# Side-chain changes in a minibinder against 6-phosphogluconolactonase

The binder covers one helix of a gammaproteobacterial 6-phosphogluconolactonase, together with neighbouring loop residues and a little of one strand. This surface mixes aromatic and aliphatic side chains with positively charged ones.

Target sequence: MSWEINEYPDNQTLIKSLSSRIEELLRQRIADNGHASMAVSGGSTPAALYNALAEIDLPWSDVIVSLVDERWVDEDHPDSNAALVRRALIKDFASTARLVSMKTCAIDAFAGQLKLHRWLSAIILPLDLVLLGMGNDGHTASLFPHAEGLSEALDTSDPAVCRAIRPANMAVTRMSLSLRTLLGAGHRMIYIVGENKLKTLQAALQPGSVTDMPVRAILHNATVHTDIFYAPD

Starting binder, 83 residues: MRSAREIMEENVPRMELEDVKELAGMVPPEAFFKLLEAIAVHLEGGGKDEETFEEVVEAFEEFQEEVGGEEAERILRIAFGLD

Co-folded model of the target and the binder:
């Protein structure tokens, strides 16, 4: 249950610090193992971070980039996390990084989760870094409060790398890395911007139901460390 | 200790062409991607052509060099559920 909050005066200062921290980690892992593997989130908040990372001169051909979660839509769909990461990160120096898909041709995420578990197991593990966000409802990845599939995704005794999720009142299913996979990564980073997110984080740091605020499963874990990066704007 | 050819002879007939193509489309690491492409070409040709099978063996040897000899077979068997 170890976490540390790194607060910054603004997002621009945060991005400079966080991109440098990620660069150092990736260089070390490439130096040690010849490769590095990181799973990243979609959303508008991290897009500027991804642009900054893409400008860093790294051996990006040795970096595997995967997703912490994905909407079950085609990869050219505007809601696709892969589409966002491809546009924002897989360019400039980082154009040689490999972006690993988190979707199959199955009709929905529930139909596709067994095969994707096998394929992600074969491709992305071990993960050196997971870069997470947090929603105002306390979700992280696609671990949404009370969602169909959540209890399975939170079950760390299950070796599944990923689990399908249907958030309440949403028709489109999602694929999420499981809690076990998130906890098993070498490093966990949560990146949030805005005072509403800080209020949600403060609530999540209090003891309480994981089902009500799934990010608690990471923040209150007794055996892992999580770095939180926060800026008000 | 089985050779690359023996490993591919045992495992490739247990793979489905559509799964091979879909996994390759996930843009896996280059050596694994090249192996999957070679397997797809071989299976599209009916799975019995010696020239395309030799390309599969060569691609697997390159994959073994990248990830380790025993690890390459484990990765492949996990991906296709071949335990």

All structures and binding effects described here are computed predictions, and none has been measured.

Initially, the binder's second helix lies across target W119, the following loop reaches target I64 and I123, and the fifth helix meets target R118, W119 and A122. Each round alters the running best and is judged against it. Residues belong to the binder unless labelled as the target's.

## The second helix and its surroundings

Round 1 combines N11L, L23F and F32L. In the starting design, N11 in the first helix has no lasting target contact, L23 in the second rests on target W119, and F32 in the third rests on target I123. The variant is predicted to bind more tightly, and all three substitutions carry forward. F23 spans target W119 and I123, L32 only grazes the latter, and P28 shifts from target I123 to target R98. The ring at position 23 plausibly covers more hydrophobic surface, although its contribution is not isolated.

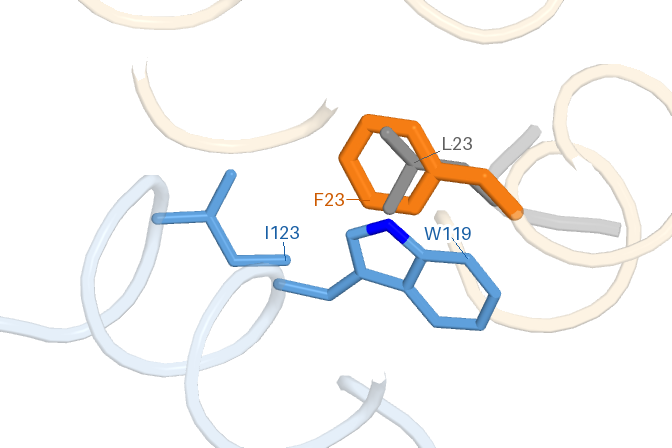
L23F beside target W119 and I123, with the old side chain gray, the new one orange and target residues blue. The close-ups each come from a single predicted structure, whose polar contacts are dashed; some don't hold up in repeat predictions, and the text doesn't count them.

Round 2 makes E22R, V27E and L32F. E22 lies against target C105 and W119 and hydrogen-bonds to the cysteine's backbone, while loop residue V27 and L32 brush target I123. This combination underperforms badly in silico, with no reliable placement on the target. Arginine may be repelled by nearby target K115, and glutamate may suit the hydrophobic patch poorly.

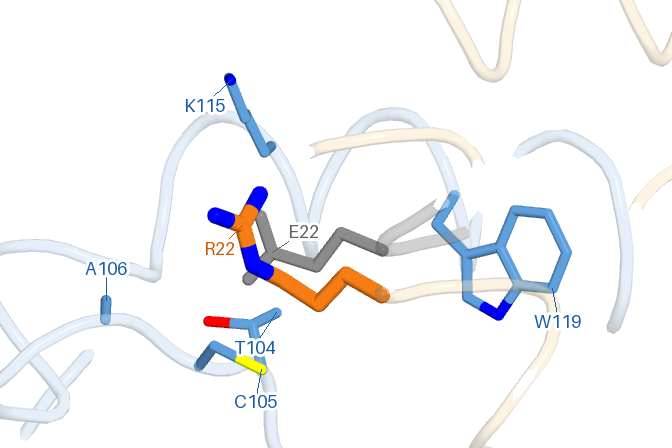
E22R near target T104, C105, K115 and W119.

Round 3 joins D19K and E66N with L32F. D19 forms a salt bridge with target K115, E66 in the fourth helix forms one with target R98, and L32 skims target I123. Predicted binding is far weaker, and the complex is uncertain. Removing acidic partners from two basic residues is a likely cause, especially as K19 would face a like charge.

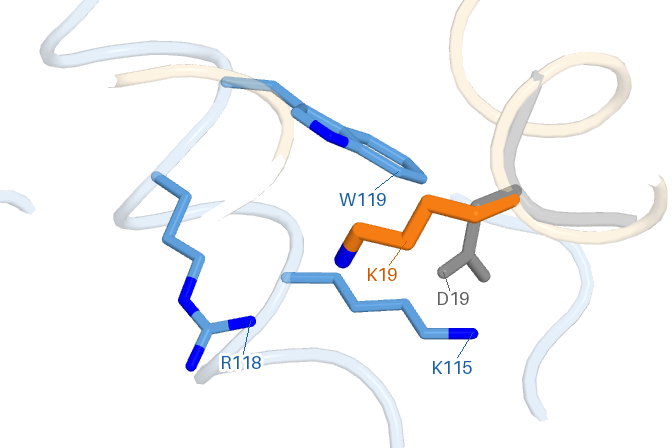
D19K laid onto the earlier pose, with target K115, R118 and W119.

Round 4 tests V41A, at a third-helix position with no persistent target contact. The variant performs about the same in silico and is not retained. Alanine also stays clear of the target, so the lost methyl groups probably matter little to the interface.

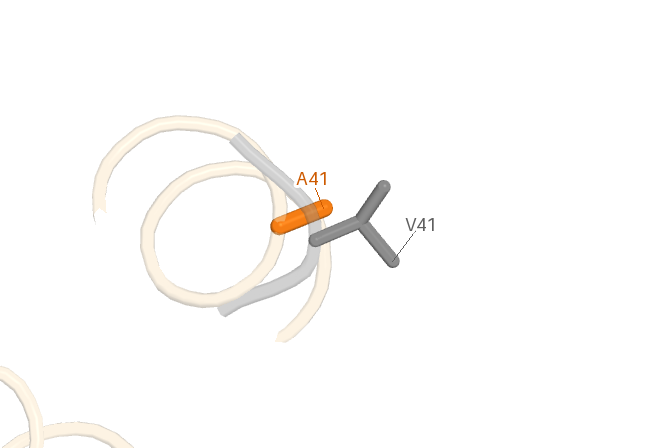
V41A, with no target residue close enough to draw.

## The second and fifth helices along the target helix

Round 5 introduces E22D, I75K and G81S. E22 contacts target C105 and W119, I75 lightly touches target A122 and I123, and loop residue G81 grazes target R118. Predicted binding is essentially unchanged, so the running best stands. D22 keeps the glutamate's contacts and adds target T104, K75 hydrogen-bonds to the backbone of target A122, and S81 meets target R118. A shorter acid seems tolerated at position 22, though gains and losses could be cancelling.

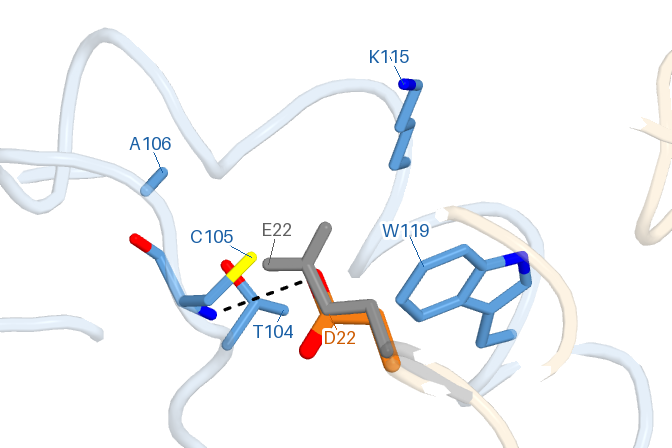
E22D among target T104, C105, K115 and W119.

Round 6 pairs M26R with I78K. M26 nestles against target S101, L116 and W119, sharing a backbone hydrogen bond with the serine, and I78 sits on target A122. The pair is predicted to bind much more weakly. No dependable complex emerges, perhaps because two nonpolar contacts now carry charges that are costly to bury.

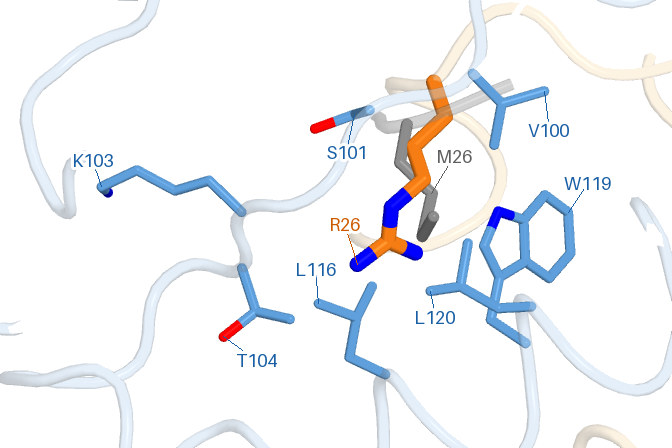
M26R with target S101, L116, W119 and their neighbours.

In round 7, F23K replaces the ring lying across target W119 and I123, and G81A alters the glycine that skims target R118. The result underperforms severely in silico, and its contacts cannot be assigned. Exchanging hydrophobic cover for a charge at position 23 is the likelier cause, since another small residue at position 81 was tolerated in round 5.

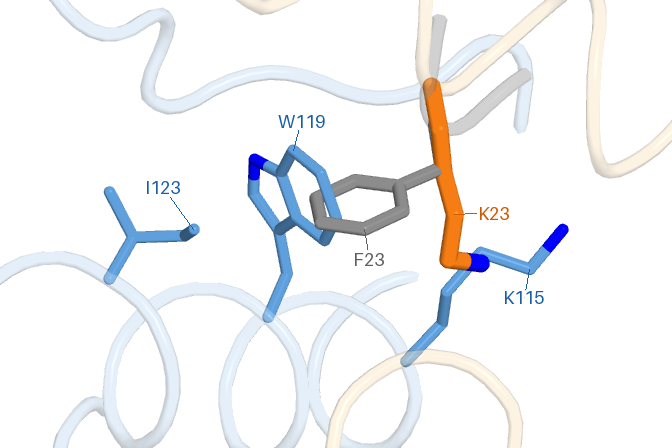
F23K facing target K115, W119 and I123.

Round 8 applies M26R alone, again removing the methionine from target S101, L116 and W119. It is predicted to bind more weakly, though the loss is smaller than in round 6. R26 still touches target W119 but trades the other contacts for target T104 and a hydrogen bond to the backbone of target K103. The site apparently prefers a nonpolar chain, and the comparison suggests that I78K added to the earlier loss.

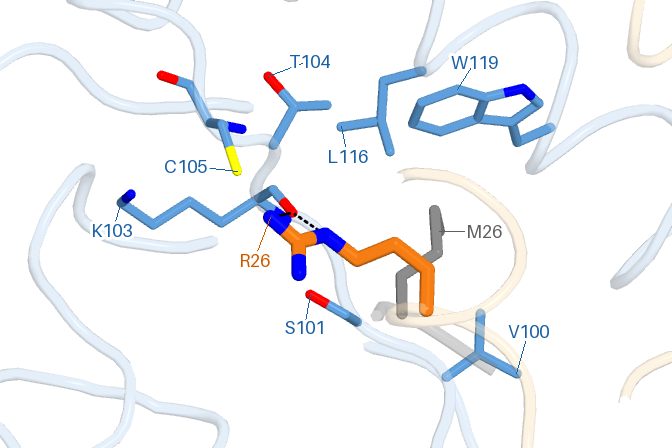
M26R beside target S101, K103, T104 and W119.

Round 9 makes T52S and I78V. T52, in the fourth helix, has no sustained target contact, whereas I78 leans on target A122. The variant outperforms the running best in silico, and both substitutions are kept. V78 still meets target A122 and S52 remains off the interface, so the contacts do not explain the gain.

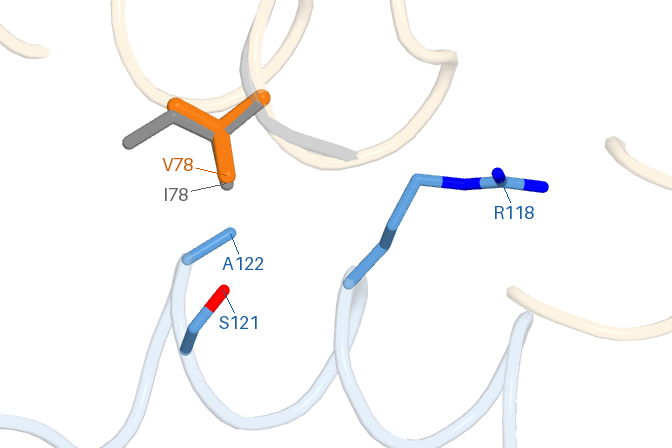
I78V next to target R118, S121 and A122.

Round 10 combines D19K and A79R. D19 pairs with target K115, and the backbone of A79 hydrogen-bonds to target W119. Binding is predicted to be far weaker, with no trustworthy arrangement of the two chains. Charge reversal may again be responsible, and arginine could also crowd the backbone's approach to the tryptophan.

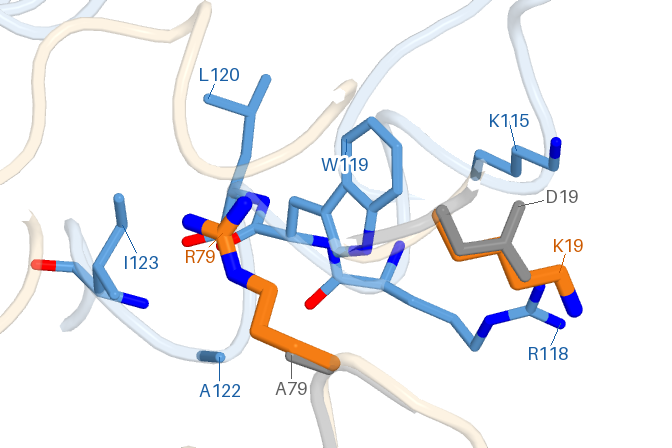
A79R and D19K laid onto the earlier pose, near target K115, R118 and W119.

Round 11 brings together E22N, F23Y and L32F. E22 now forms a salt bridge with target K115 besides touching target C105 and W119, F23 covers target W119 and I123, and L32 brushes the isoleucine. In silico, the design underperforms by a wide margin and cannot be placed reliably. The lost charge or a buried tyrosine hydroxyl could explain this. F32 was compatible with the starting interface but might fit poorly alongside a ring at position 23.

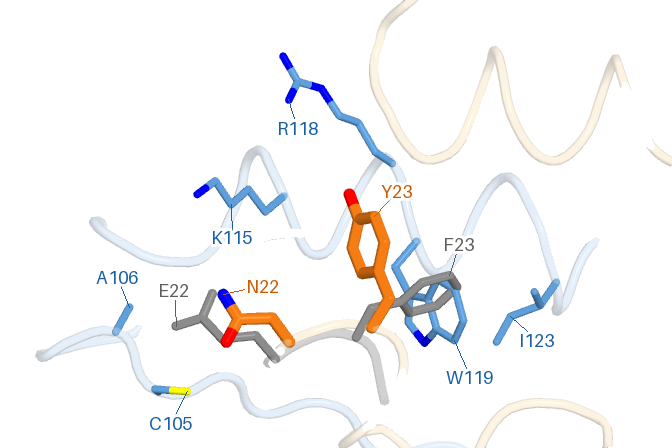
E22N and F23Y with target C105, K115, W119 and I123.

Round 12 tests V78Y, replacing the valine that rests on target A122. The variant is predicted to bind more weakly. Y78 leaves that alanine to lie against target H117 and R118, with hydrogen bonds to both. These bonds bring no net benefit, which suggests that a compact aliphatic residue suits the position better.

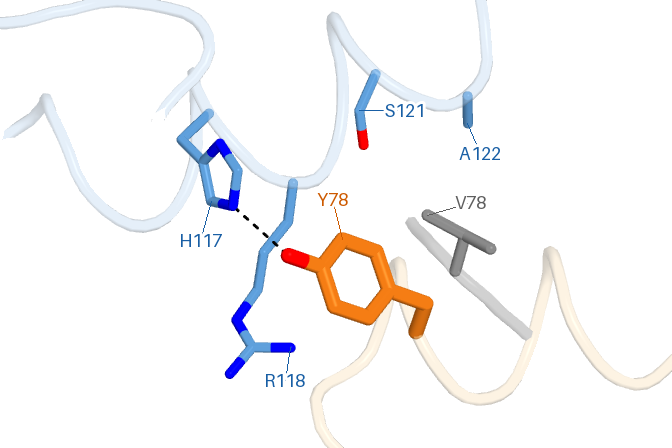
V78Y alongside target H117, R118, S121 and A122.

## Around target R98, K115 and W119

Round 13 makes L32K, E66D and R74K. L32 grazes target I123, E66 forms a salt bridge with target R98, and R74 in the fifth helix hydrogen-bonds to the backbone of target A122. Predicted binding falls sharply, leaving no credible complex. The shorter chains at positions 66 and 74 may fail to reach their partners, or K32 may disturb hydrophobic packing.

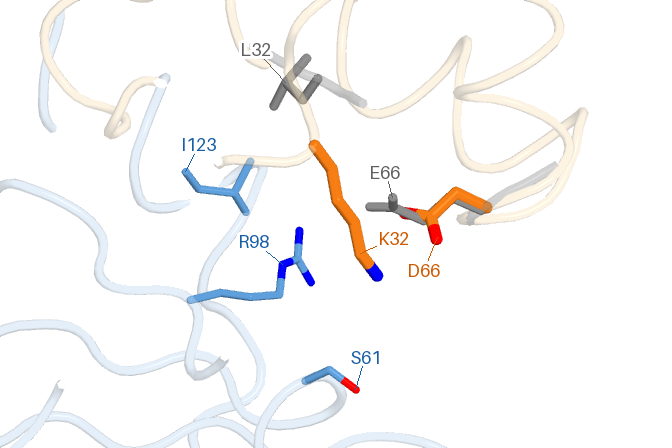
L32K and E66D laid onto the earlier pose, with target S61, R98 and I123.

Round 14 couples E22F with A79R. E22 contacts target C105, K115 and W119, and the A79 backbone bonds to that tryptophan. The pair greatly underperforms in silico, and its position on the target is unresolved. Phenylalanine cannot replace the salt bridge, but A79R, shared with round 10, may also contribute.

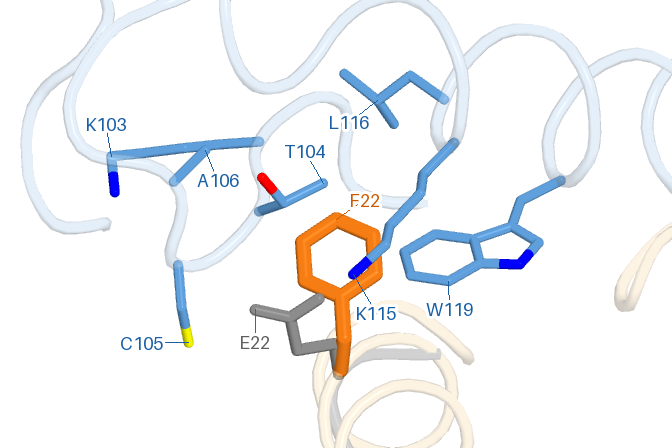
E22F laid onto the earlier pose, among target T104, C105, K115 and W119.

In round 15, D19R changes the partner of target K115, and F23V changes the ring over target W119 and I123. The variant is predicted to bind much more weakly, without a well-defined complex. Repulsion from the lysine and reduced hydrophobic cover are both plausible causes.

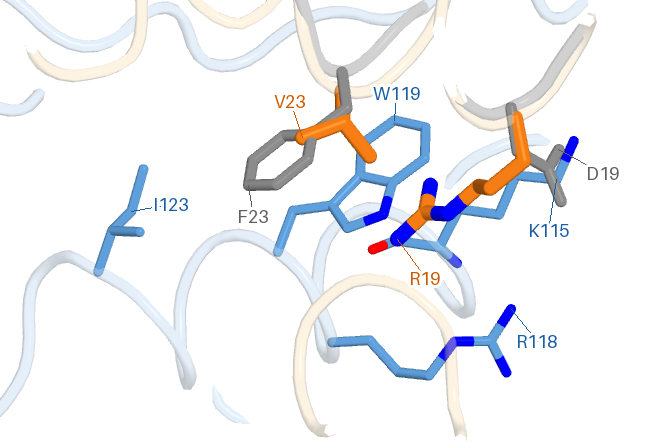
F23V and D19R laid onto the earlier pose, beside target K115, R118, W119 and I123.

Round 16 tests P29S in the loop after the second helix, where the proline no longer holds a stable target contact. It outperforms the running best in silico and is retained. S29 only brushes target R98, but P28 gains contact with target I64, M26 with target I123 and E22 with target T104. Meanwhile, E30 loses its salt bridge to target R98, and M26 its backbone bond to target S101. Releasing the proline's constraint may let neighbouring residues settle more favorably.

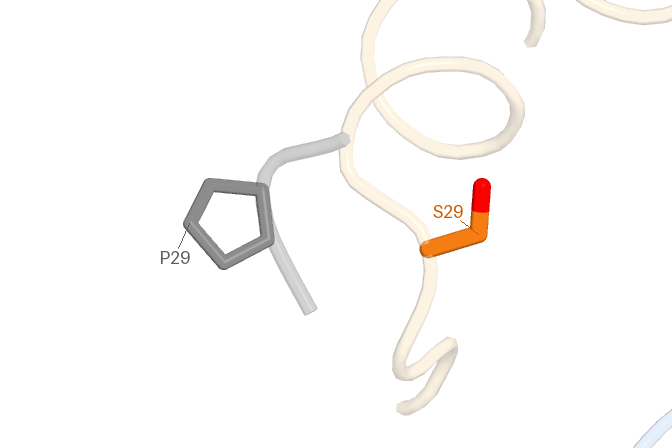
P29S with the old binder laid onto the new pose and no target residue close enough to draw.

## The interface as a whole

The design from round 16 is the overall best and is predicted to bind far more tightly than the start, with a confidently modelled interface. It carries N11L, L23F, P29S, F32L, T52S and I78V.

Final sequence: MRSAREIMEELVPRMELEDVKEFAGMVPSEALFKLLEAIAVHLEGGGKDEESFEEVVEAFEEFQEEVGGEEAERILRVAFGLD

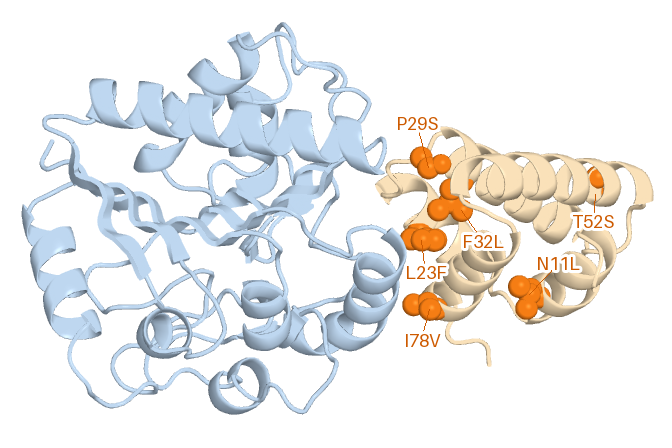
The final complex, with the target pale blue, the binder pale orange and side chains that differ from the start as orange spheres.

The predictions favor hydrophobic cover over target W119 and I123, supplied by F23 and M26, with P28 extending it toward target I64, R98 and V100. Beside this patch they favor acids: D19 opposite target K115, and glutamate or possibly aspartate at position 22 against target T104 and C105. On the fifth helix they favor compact side chains, with V78 on target S121 and A122 and the A79 backbone bonded to target W119. In the loop, serine is preferred to proline at position 29.

Single substitutions argue against arginine at position 26 and tyrosine at position 78. Combined substitutions argue, less directly, against positive charge at positions 19, 22, 23, 78 and 79, against losing the acid at position 22, and against a smaller or more polar residue at position 23.